# Tuning an antibody Fv against a translation elongation factor-like protein

The target, a translation elongation factor-like protein: MEREKIGEVFHYFSKIGVAAIRLTDGDLKVGDTIQVQGPTTDVTQAVDSMQIEQAAVASATKGQSVGLKVKEKVRERDLVYKVLA

The starting Fv: VH: QVQLQESGPGLVKPSETLSLTCTVSGGLNNLLRWSWIRQPPGKGLEWIGYISPSGRTNYNPSLKSRVTISVDTAKNQFSLNLNSVTAADTAVYYCARSFSLSWFEGDSGMIFNVWGQGTPVTVSS VL: DIVMTQSPLSLPVTPGEPASMSCRSSQSLLSSKGINSLDWYLQKPGQSPQLLIYLADTRASGVSDRFSGSGSGTNFTLKISRVEAEDVGVYYCMQSFQLPPTFGPGTKVDIK

Folding the sequences together gives this model.
């Protein structure tokens, strides 16, 4: 699986299934596929929506942080990759 | 690890402007809100307001006529100006970081998960 | 503004025993999605407040499982299963259901 590291999880809101992801290395768009990976985490999913400051956004760039729903529990400091074609 | 540090004068004369700055290690994350909260001696806590890194503000209605919060993203700082102070403004002033939970609620969810150490401010002639 | 009240205002405790305190809001803090926007903070003597419990019942990272939160709507409870000396301080509840967020007056926990 070809992939590009784009960031890391800095918080997980378990009651609503939302990961807060800091884009430390790359960009992200709605429709991309991401992989969240850590010692106990390995989840691959599409990004169906994401938010900045309570607003839905179509894209986010390096240096920004986004909130998005994840289908499985993730943990702080888990790495986030964009899966490449 | 995010750390917040308040700075500013500890003594302000009545009718003058109280000015404080919070320096944020690790940068001003755009998903978070950056608040000022105060605590008068021997009393409880009062939220003053927040700013987002984009400059969006919201203030406690009890104070909003006198409050300005600003952000300097290049310096990783946000600041409080409180005009026309009186003895009632004597307090320890904290800066604090919060997560917003508005993804499932339109206007709710400020969880203050990181606080500065606080800086005491006395208003006295 | 939502008014928060706390009871008792002063809670003397003996180490090893359980402790319980309550928080009440002037209106419901329960969202249509079943989330109560009620948080608990502990301010130890000479320190800044620290987050203890959020969303009524979720412990913050690093917080001992001796602490538990419960309740819904307008009535909330914080319990300490076995009090330790380090638990001394003032416990504040806070609502963030609507702006401005507002704090209760605090429950001062002290060793008797």
């Amino acid at each position: 699986m070809e992939r590009e590291k784009i960031g890391e999880v800095f918080h997980y809101f378990s009651k609503i299934g939302v990961a807060a992801i800091r884009l430390t290395d790359g960009d992200l768009k709605v429709g991309d596929t991401i992989q969240v990976q850590g010692p106990t985490t390995d989840v691959t999913q599409a990004v169906d929506s994401m938010q900045i400051e309570q607003a839905a956004v179509a894209s986010a760039t390096k240096g920004q942080s986004v909130g998005l729903k994840v289908k499985e529990k993730v943990r702080e400091r888990d790495l986030v990759y964009k899966v490449l074609a | 690890q995010v750390q917040l540090q308040e700075s500013g004068p500890g003594l302000v004369k009545p009718s003058e402007t109280l000015s404080l700055t919070c320096t944020v290690s690790g940068g001003l994350n755009n998903l978070l809100r950056w608040s000022w909260i105060r605590q008068p001696p021997g009393k409880g806590l009062e939220w003053i307001g927040y700013i987002s890194p984009s400059g969006r503000t919201n203030y406690n209605p009890s104070l909003k006529s006198r409050v300005t919060i600003s952000v300097d993203t290049a310096k990783n700082q946000f600041s409080l100006n409180l005009n026309s102070v009186t003895a009632a403004d004597t307090a320890v002033y904290y800066c604090a970081r919060s997560f917003s939970l508005s993804w499932f609620e339109g206007d709710s969810g400020m969880i203050f998960n990181v606080w500065g150490q606080g800086t005491p401010v006395t208003v006295s002639s | 503004d939502i008014v928060m009240t706390q009871s008792p205002l002063s809670l003397p405790v003996t180490p090893g025993e359980p402790a319980s305190m309550s928080c009440r809001s002037s209106q419901s803090l329960l969202s249509s999605k079943g989330i109560n926007s009620l948080d608990w903070y502990l301010q130890k003597p000479g320190q800044s407040p620290q987050l203890l419990i959020y969303l009524a019942d979720t412990r913050a990272s690093g917080v001992s499982d001796r602490f538990s939160g419960s309740g819904s709507g307008t009535n909330f409870t914080l319990k300490i299963s076995r009090v330790e000396a380090e638990d001394v301080g003032v416990y504040y509840c806070m609502q963030s259901f609507q702006l401005p967020p507002t704090f209760g007056p605090g429950t001062k926990v002290d060793i008797k």

The target's strands present a hydrophobic patch of F10, F13, V18 and A20, along with polar R22, S65 and K69. Its loops add K15, I16, Q51, E53 and Q54.

Binder residues are labelled heavy or light, unlabelled residues are the target's, and numbering is sequential along each chain. Each candidate is built on the incumbent, the best design so far. Every structure and binding outcome here is computed, not measured.

## Candidate 1

Problem: What does heavy N30M/G106M, in CDR-H1 and CDR-H3, do?

Solution: Predicted affinity decreases. Heavy N30 rests against Q64 and S65 and hydrogen-bonds to the S65 backbone, while heavy G106 has no steady contact. The candidate's pose is uncertain, but methionine would be a poor replacement for that polar amide.

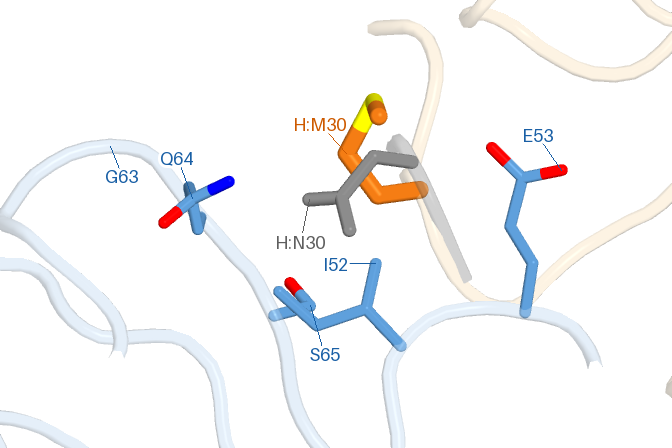
Heavy N30M near Q64 and S65, with the old side chain gray, the new orange and target residues blue. In every panel, a dashed line is a polar contact in that particular model; the discussion ignores those that don't recur across predictions.

## Candidate 2

Problem: How does heavy N29L/L101A, in the same loops, fare?

Solution: It comes out far behind in the prediction, with no reliable pose. Leucine cannot reproduce heavy N29's side-chain hydrogen bond to S65, and alanine offers F13 less surface than heavy L101. Either loss could matter.

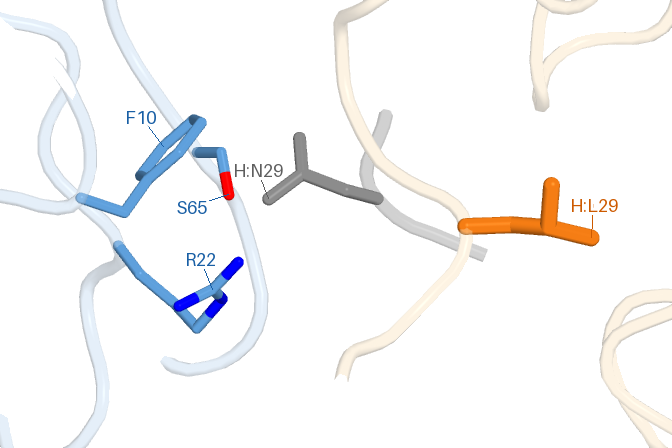
Heavy N29L near F10, R22 and S65.

## Candidate 3

Problem: What follows from heavy S52D/F99L, in CDR-H2 and CDR-H3?

Solution: Predicted affinity decreases sharply. Heavy S52 hydrogen-bonds to E53, which aspartate might repel. Heavy F99 lies against F10, H11 and F13, rings that may prefer an aromatic partner. Without a dependable pose, both explanations remain inferences.

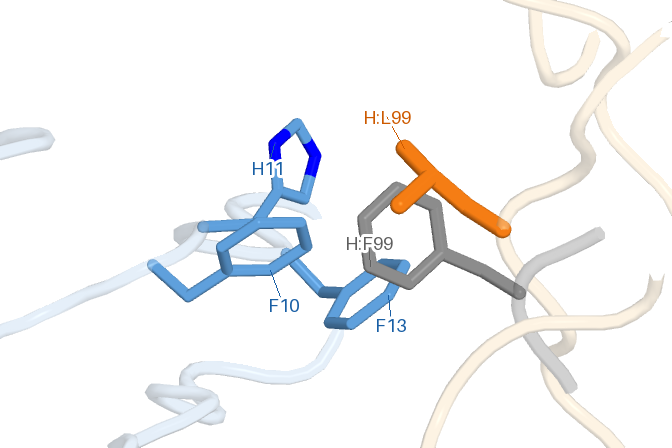
Heavy F99L near F10, H11 and F13.

## Candidate 4

Problem: Where does heavy S52A/S54I, within CDR-H2, land?

Solution: Predicted affinity is about unchanged, and the incumbent stays. Both serines' hydrogen bonds to E53 give way to glancing contact, but heavy R33 gains a salt bridge with E53, perhaps compensating.

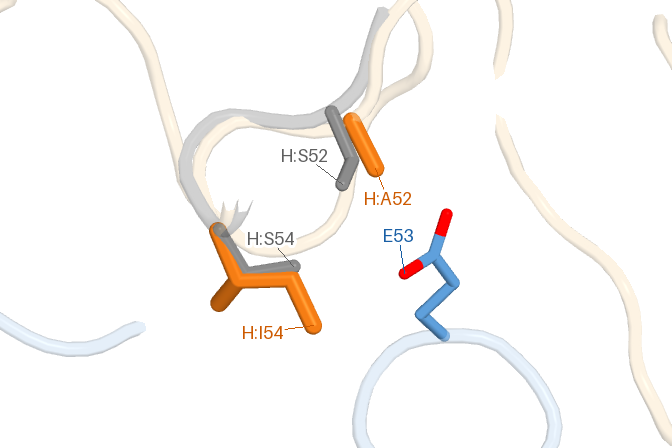
Heavy S52A/S54I near E53.

## Candidate 5

Problem: How does heavy N29D/F99Y compare?

Solution: It draws roughly level in the prediction and is not kept. Heavy D29 retains the S65 hydrogen bond and adds a salt bridge with R22, while heavy Y99 preserves the aromatic contacts. Heavy N30, however, loses touch with Q64.

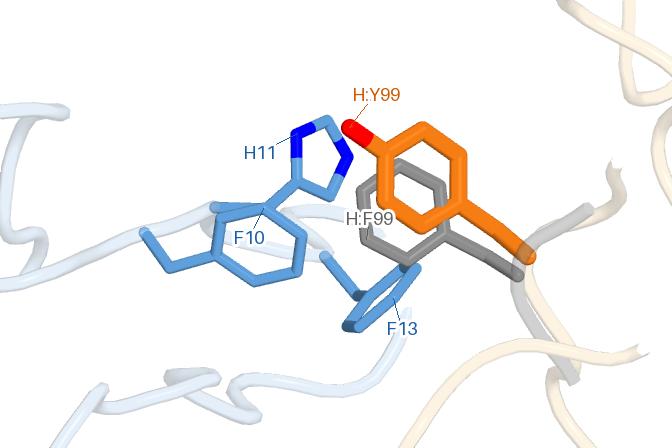
Heavy F99Y near F10, H11 and F13.

## Candidate 6

Problem: What is the effect of heavy N29M/S100Y?

Solution: The pair is predicted to destabilize the complex greatly. Heavy N29 and heavy S100 hydrogen-bond to S65 and Q54 respectively. Larger, greasier replacements may suit these polar partners poorly, though their placement is unresolved.

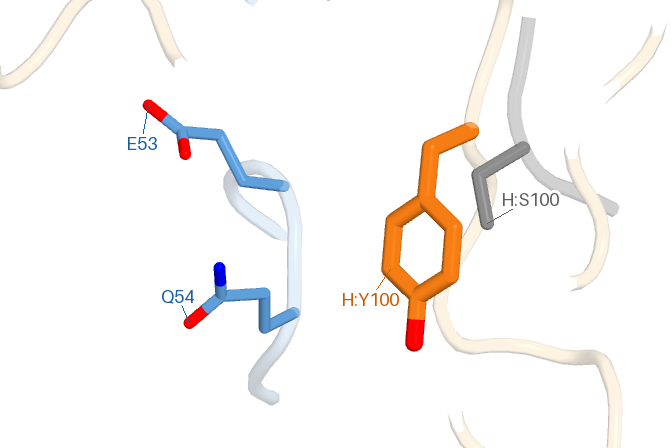
Heavy S100Y near E53 and Q54.

## Candidate 7

Problem: What does light L55I, in CDR-L2, do alone?

Solution: The candidate is predicted to bind more weakly. Light L55 leans on K15. Isoleucine branches closer to the backbone and may fit less well, although no trustworthy pose confirms this.

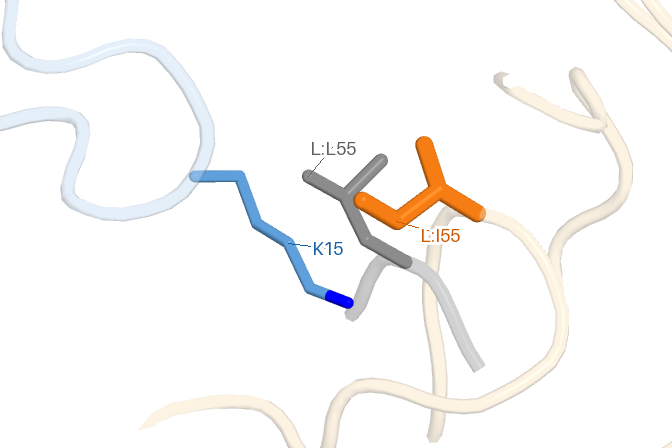
Light L55I near K15.

## Candidate 8

Problem: How does heavy N29I/light D57N fare?

Solution: Predicted affinity decreases steeply, and the pose is uncertain. The swaps remove the amide that bonds to S65 and the CDR-L2 charge that pairs with K15. Their shares of the loss cannot be separated.

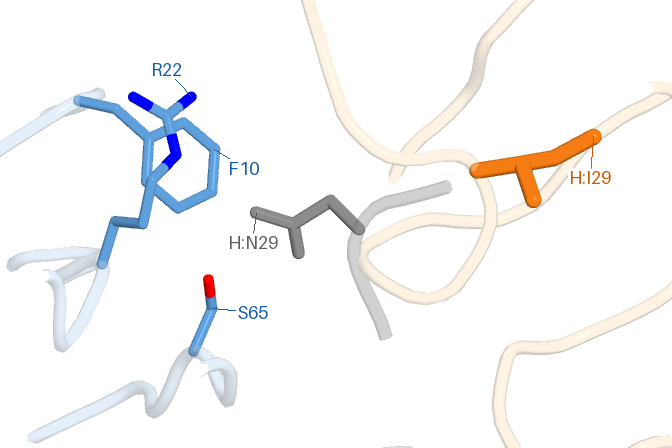
Heavy N29I overlaid on the incumbent's pose, near F10, R22 and S65.

## Candidate 9

Problem: What happens with heavy N30H/W103Y?

Solution: It comes out behind in the prediction, without a settled pose. In CDR-H3, heavy W103 covers F13, V18, Q51 and G67. Tyrosine may fit there differently, or histidine may disturb heavy N30's bond to the S65 backbone.

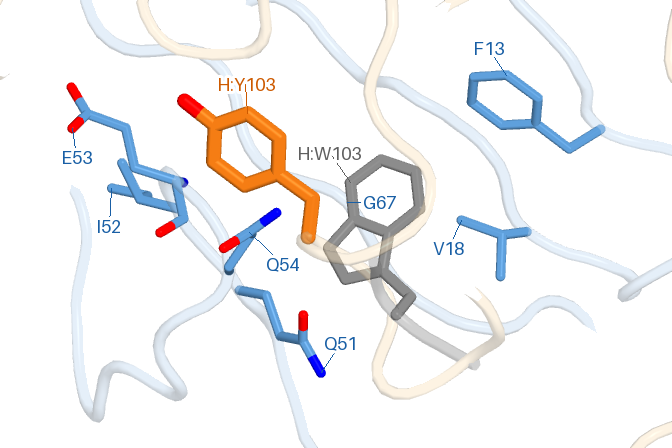
Heavy W103Y overlaid on the incumbent's pose, near F13, V18, Q51 and G67.

## Candidate 10

Problem: Where does heavy R56Y/G106S, in CDR-H2 and CDR-H3, land?

Solution: It is predicted to bind more weakly. Heavy R56 only grazes E53, heavy G106 has no lasting partner, and the new pose is unclear, so contacts explain little. Losing positive charge near E53 may contribute.

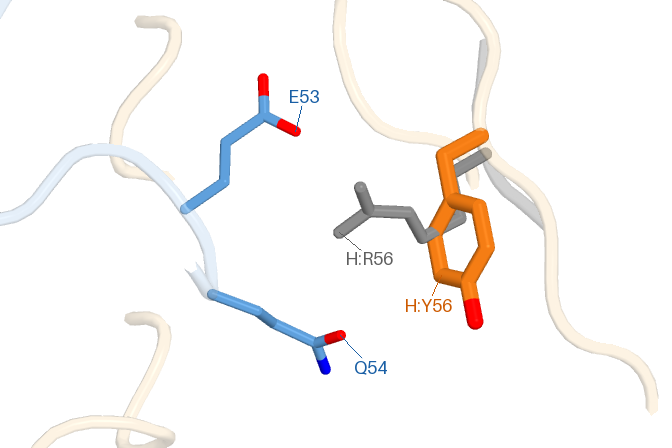
Heavy R56Y near E53 and Q54.

## Candidate 11

Problem: What does heavy L31G/L32M, within CDR-H1, do?

Solution: It is predicted to destabilize the complex severely. Heavy L31 nestles against A20, S65 and V66, and heavy L32 against F10. The candidate cannot be placed reliably, but glycine plausibly leaves a gap and loosens the loop.

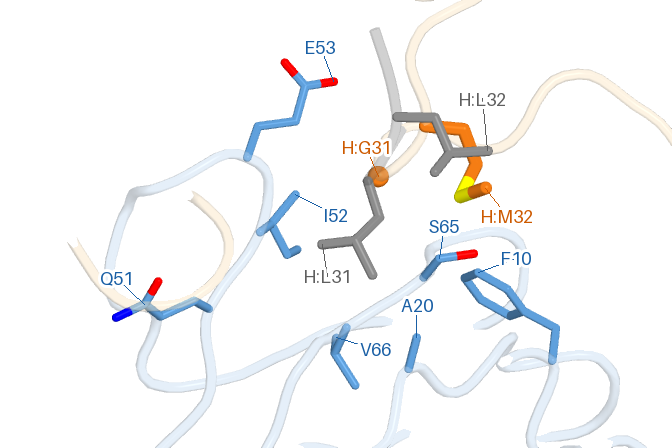
Heavy L31G/L32M near F10, A20, S65 and V66.

## Candidate 12

Problem: How does heavy W103D/G109V, within CDR-H3, compare?

Solution: Predicted affinity increases, making this the incumbent. Heavy D103 gives up tryptophan's contacts and meets I16, which heavy F104 leaves. Heavy V109 reaches F13 and I16, where glycine had no steady contact. Heavy L101 gains packing with Q51 and a backbone hydrogen bond to Q54, and the heavy S102 backbone bonds to Q51. The loop appears to resettle, and neither swap can take sole credit.

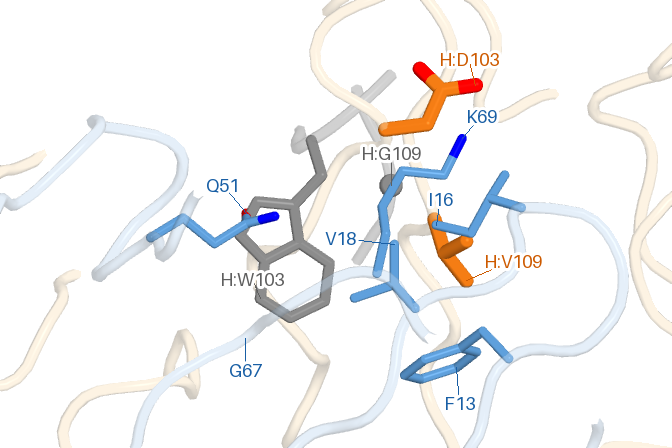
Heavy W103D/G109V near F13, I16, V18, Q51 and K69.

## Candidate 13

Problem: What follows from heavy N29D/light F97L?

Solution: It comes out ahead in the prediction, and both swaps are kept. Heavy D29 still bonds to S65, now also pairing with positive R22 and touching F10. Light position 97, in CDR-L3, has no steady contact before or after, though framework residue light Y54 gains F13. The salt bridge may help, but it brought no net gain in candidate 5.

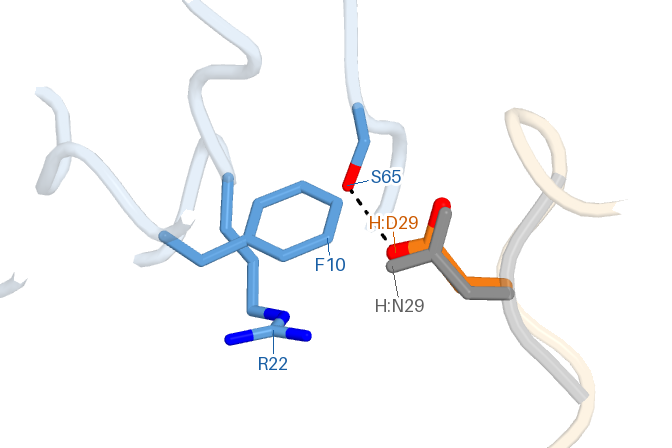
Heavy N29D near F10, R22 and S65.

## Candidate 14

Problem: What is the effect of heavy S100K/D103L?

Solution: The candidate is predicted to bind far more weakly. Heavy K100 hydrogen-bonds to Q54, which the incumbent's serine only brushes, and heavy L103 keeps the I16 contact. Despite added packing elsewhere, heavy L101 loses V18 and Q51, and heavy S102 loses its backbone bond to Q51. The loop's seating seems to outweigh the new contacts.

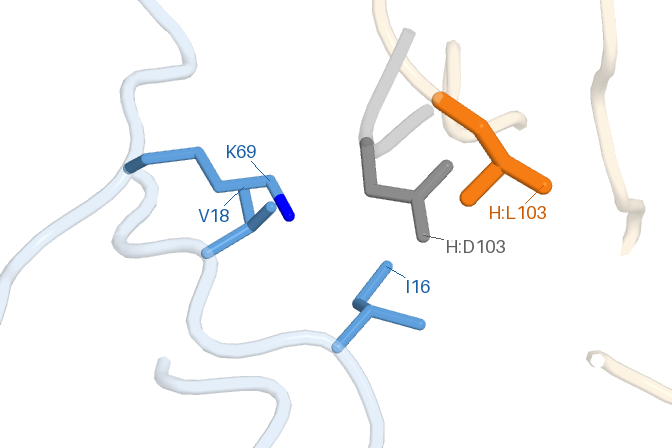
Heavy D103L near I16, V18 and K69.

## Candidate 15

Problem: What does heavy L32Y do alone?

Solution: The swap is predicted to stabilize the complex and is carried forward. Heavy L32 no longer has a steady contact in the incumbent, whereas tyrosine settles against F10, taking over from heavy D29. Its longer reach and aromatic face probably suit that ring.

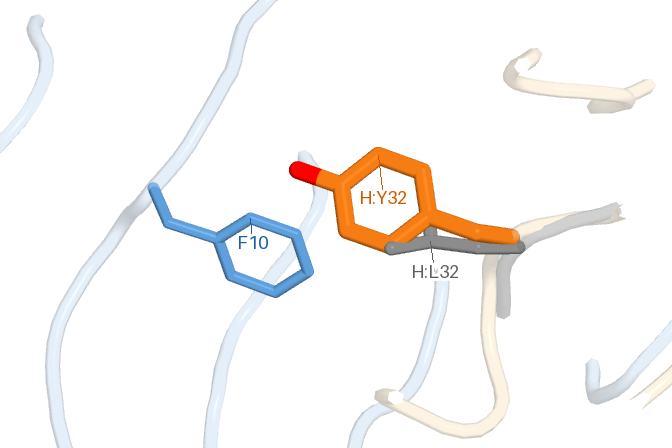
Heavy L32Y near F10.

## Candidate 16

Problem: How does heavy S102Y/F104L, within CDR-H3, fare?

Solution: Predicted affinity decreases greatly. Heavy Y102 keeps serine's contacts and adds packing with Q51, A55 and A56. Heavy L104 trades phenylalanine's partners, S49, Q51, Q54 and A56, for I16. Meanwhile heavy D103 loses I16, heavy V109 loses F13, and heavy E105 loses its salt bridge with K69. This reshuffling likely costs more than tyrosine supplies.

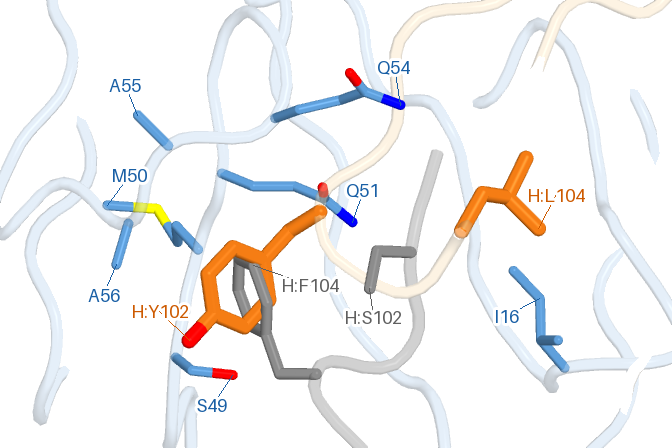
Heavy S102Y/F104L near I16, S49, Q51, Q54 and A56.

## Candidate 17

Problem: Where does heavy R33S/S52T, in CDR-H1 and CDR-H2, land?

Solution: It is predicted to bind more tightly and becomes the incumbent. Heavy T52 touches and hydrogen-bonds to E53 as serine did. Heavy S33 drops arginine's faint contacts with E53 and Q54, and heavy N30 picks up Q64. These small changes do not clearly explain the gain.

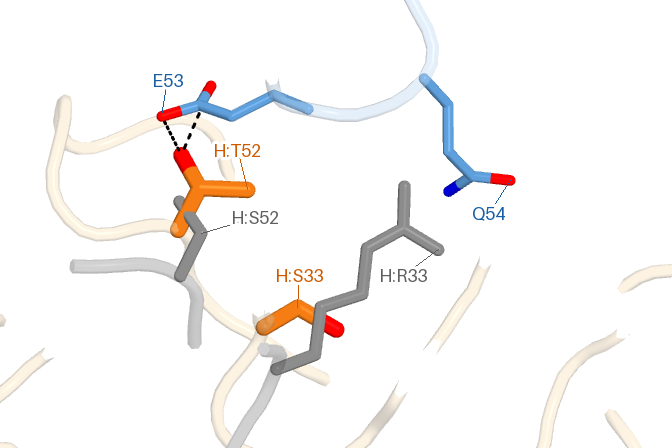
Heavy R33S/S52T near E53 and Q54.

## What the target wants

The best design is candidate 17, carrying heavy N29D/L32Y/R33S/S52T/W103D/G109V and light F97L. It comes out far ahead of the start in the prediction, with a confidently modelled interface.

Its sequence: VH: QVQLQESGPGLVKPSETLSLTCTVSGGLDNLYSWSWIRQPPGKGLEWIGYITPSGRTNYNPSLKSRVTISVDTAKNQFSLNLNSVTAADTAVYYCARSFSLSDFEGDSVMIFNVWGQGTPVTVSS VL: DIVMTQSPLSLPVTPGEPASMSCRSSQSLLSSKGINSLDWYLQKPGQSPQLLIYLADTRASGVSDRFSGSGSGTNFTLKISRVEAEDVGVYYCMQSLQLPPTFGPGTKVDIK

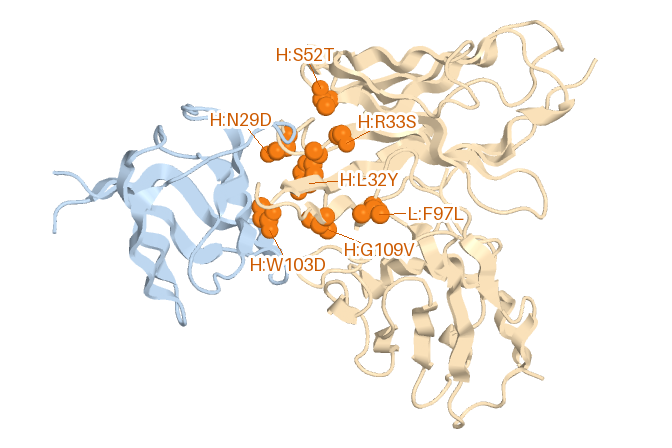
The final complex, with the target pale blue, the binder pale orange and side chains changed from the start as orange spheres.

The predictions favor hydrophobic cover for F10, F13, I16, V18 and A20, supplied by aromatic heavy Y32 and F99 and aliphatic heavy L31, L101 and V109. They also favor a CDR-H3 seated against Q51, with small heavy S102 bonding through its backbone and aromatic heavy F104 alongside.

Around this core they favor complementary polar groups. Acidic heavy D29 meets R22, heavy D103 and heavy E105 meet K69, and light D57 meets K15, which also prefers light L55 to isoleucine. Heavy N30 bonds to S65, while heavy T52, S54 and R56 offer E53 hydroxyls and a positive charge.

The predictions argue against hydrophobic residues at heavy 29, shrinking heavy L31, F99 or L101, enlarging heavy S100 or S102, placing an acid beside E53, and neutralizing light D57. These cautions come from paired swaps, so each is tentative on its own.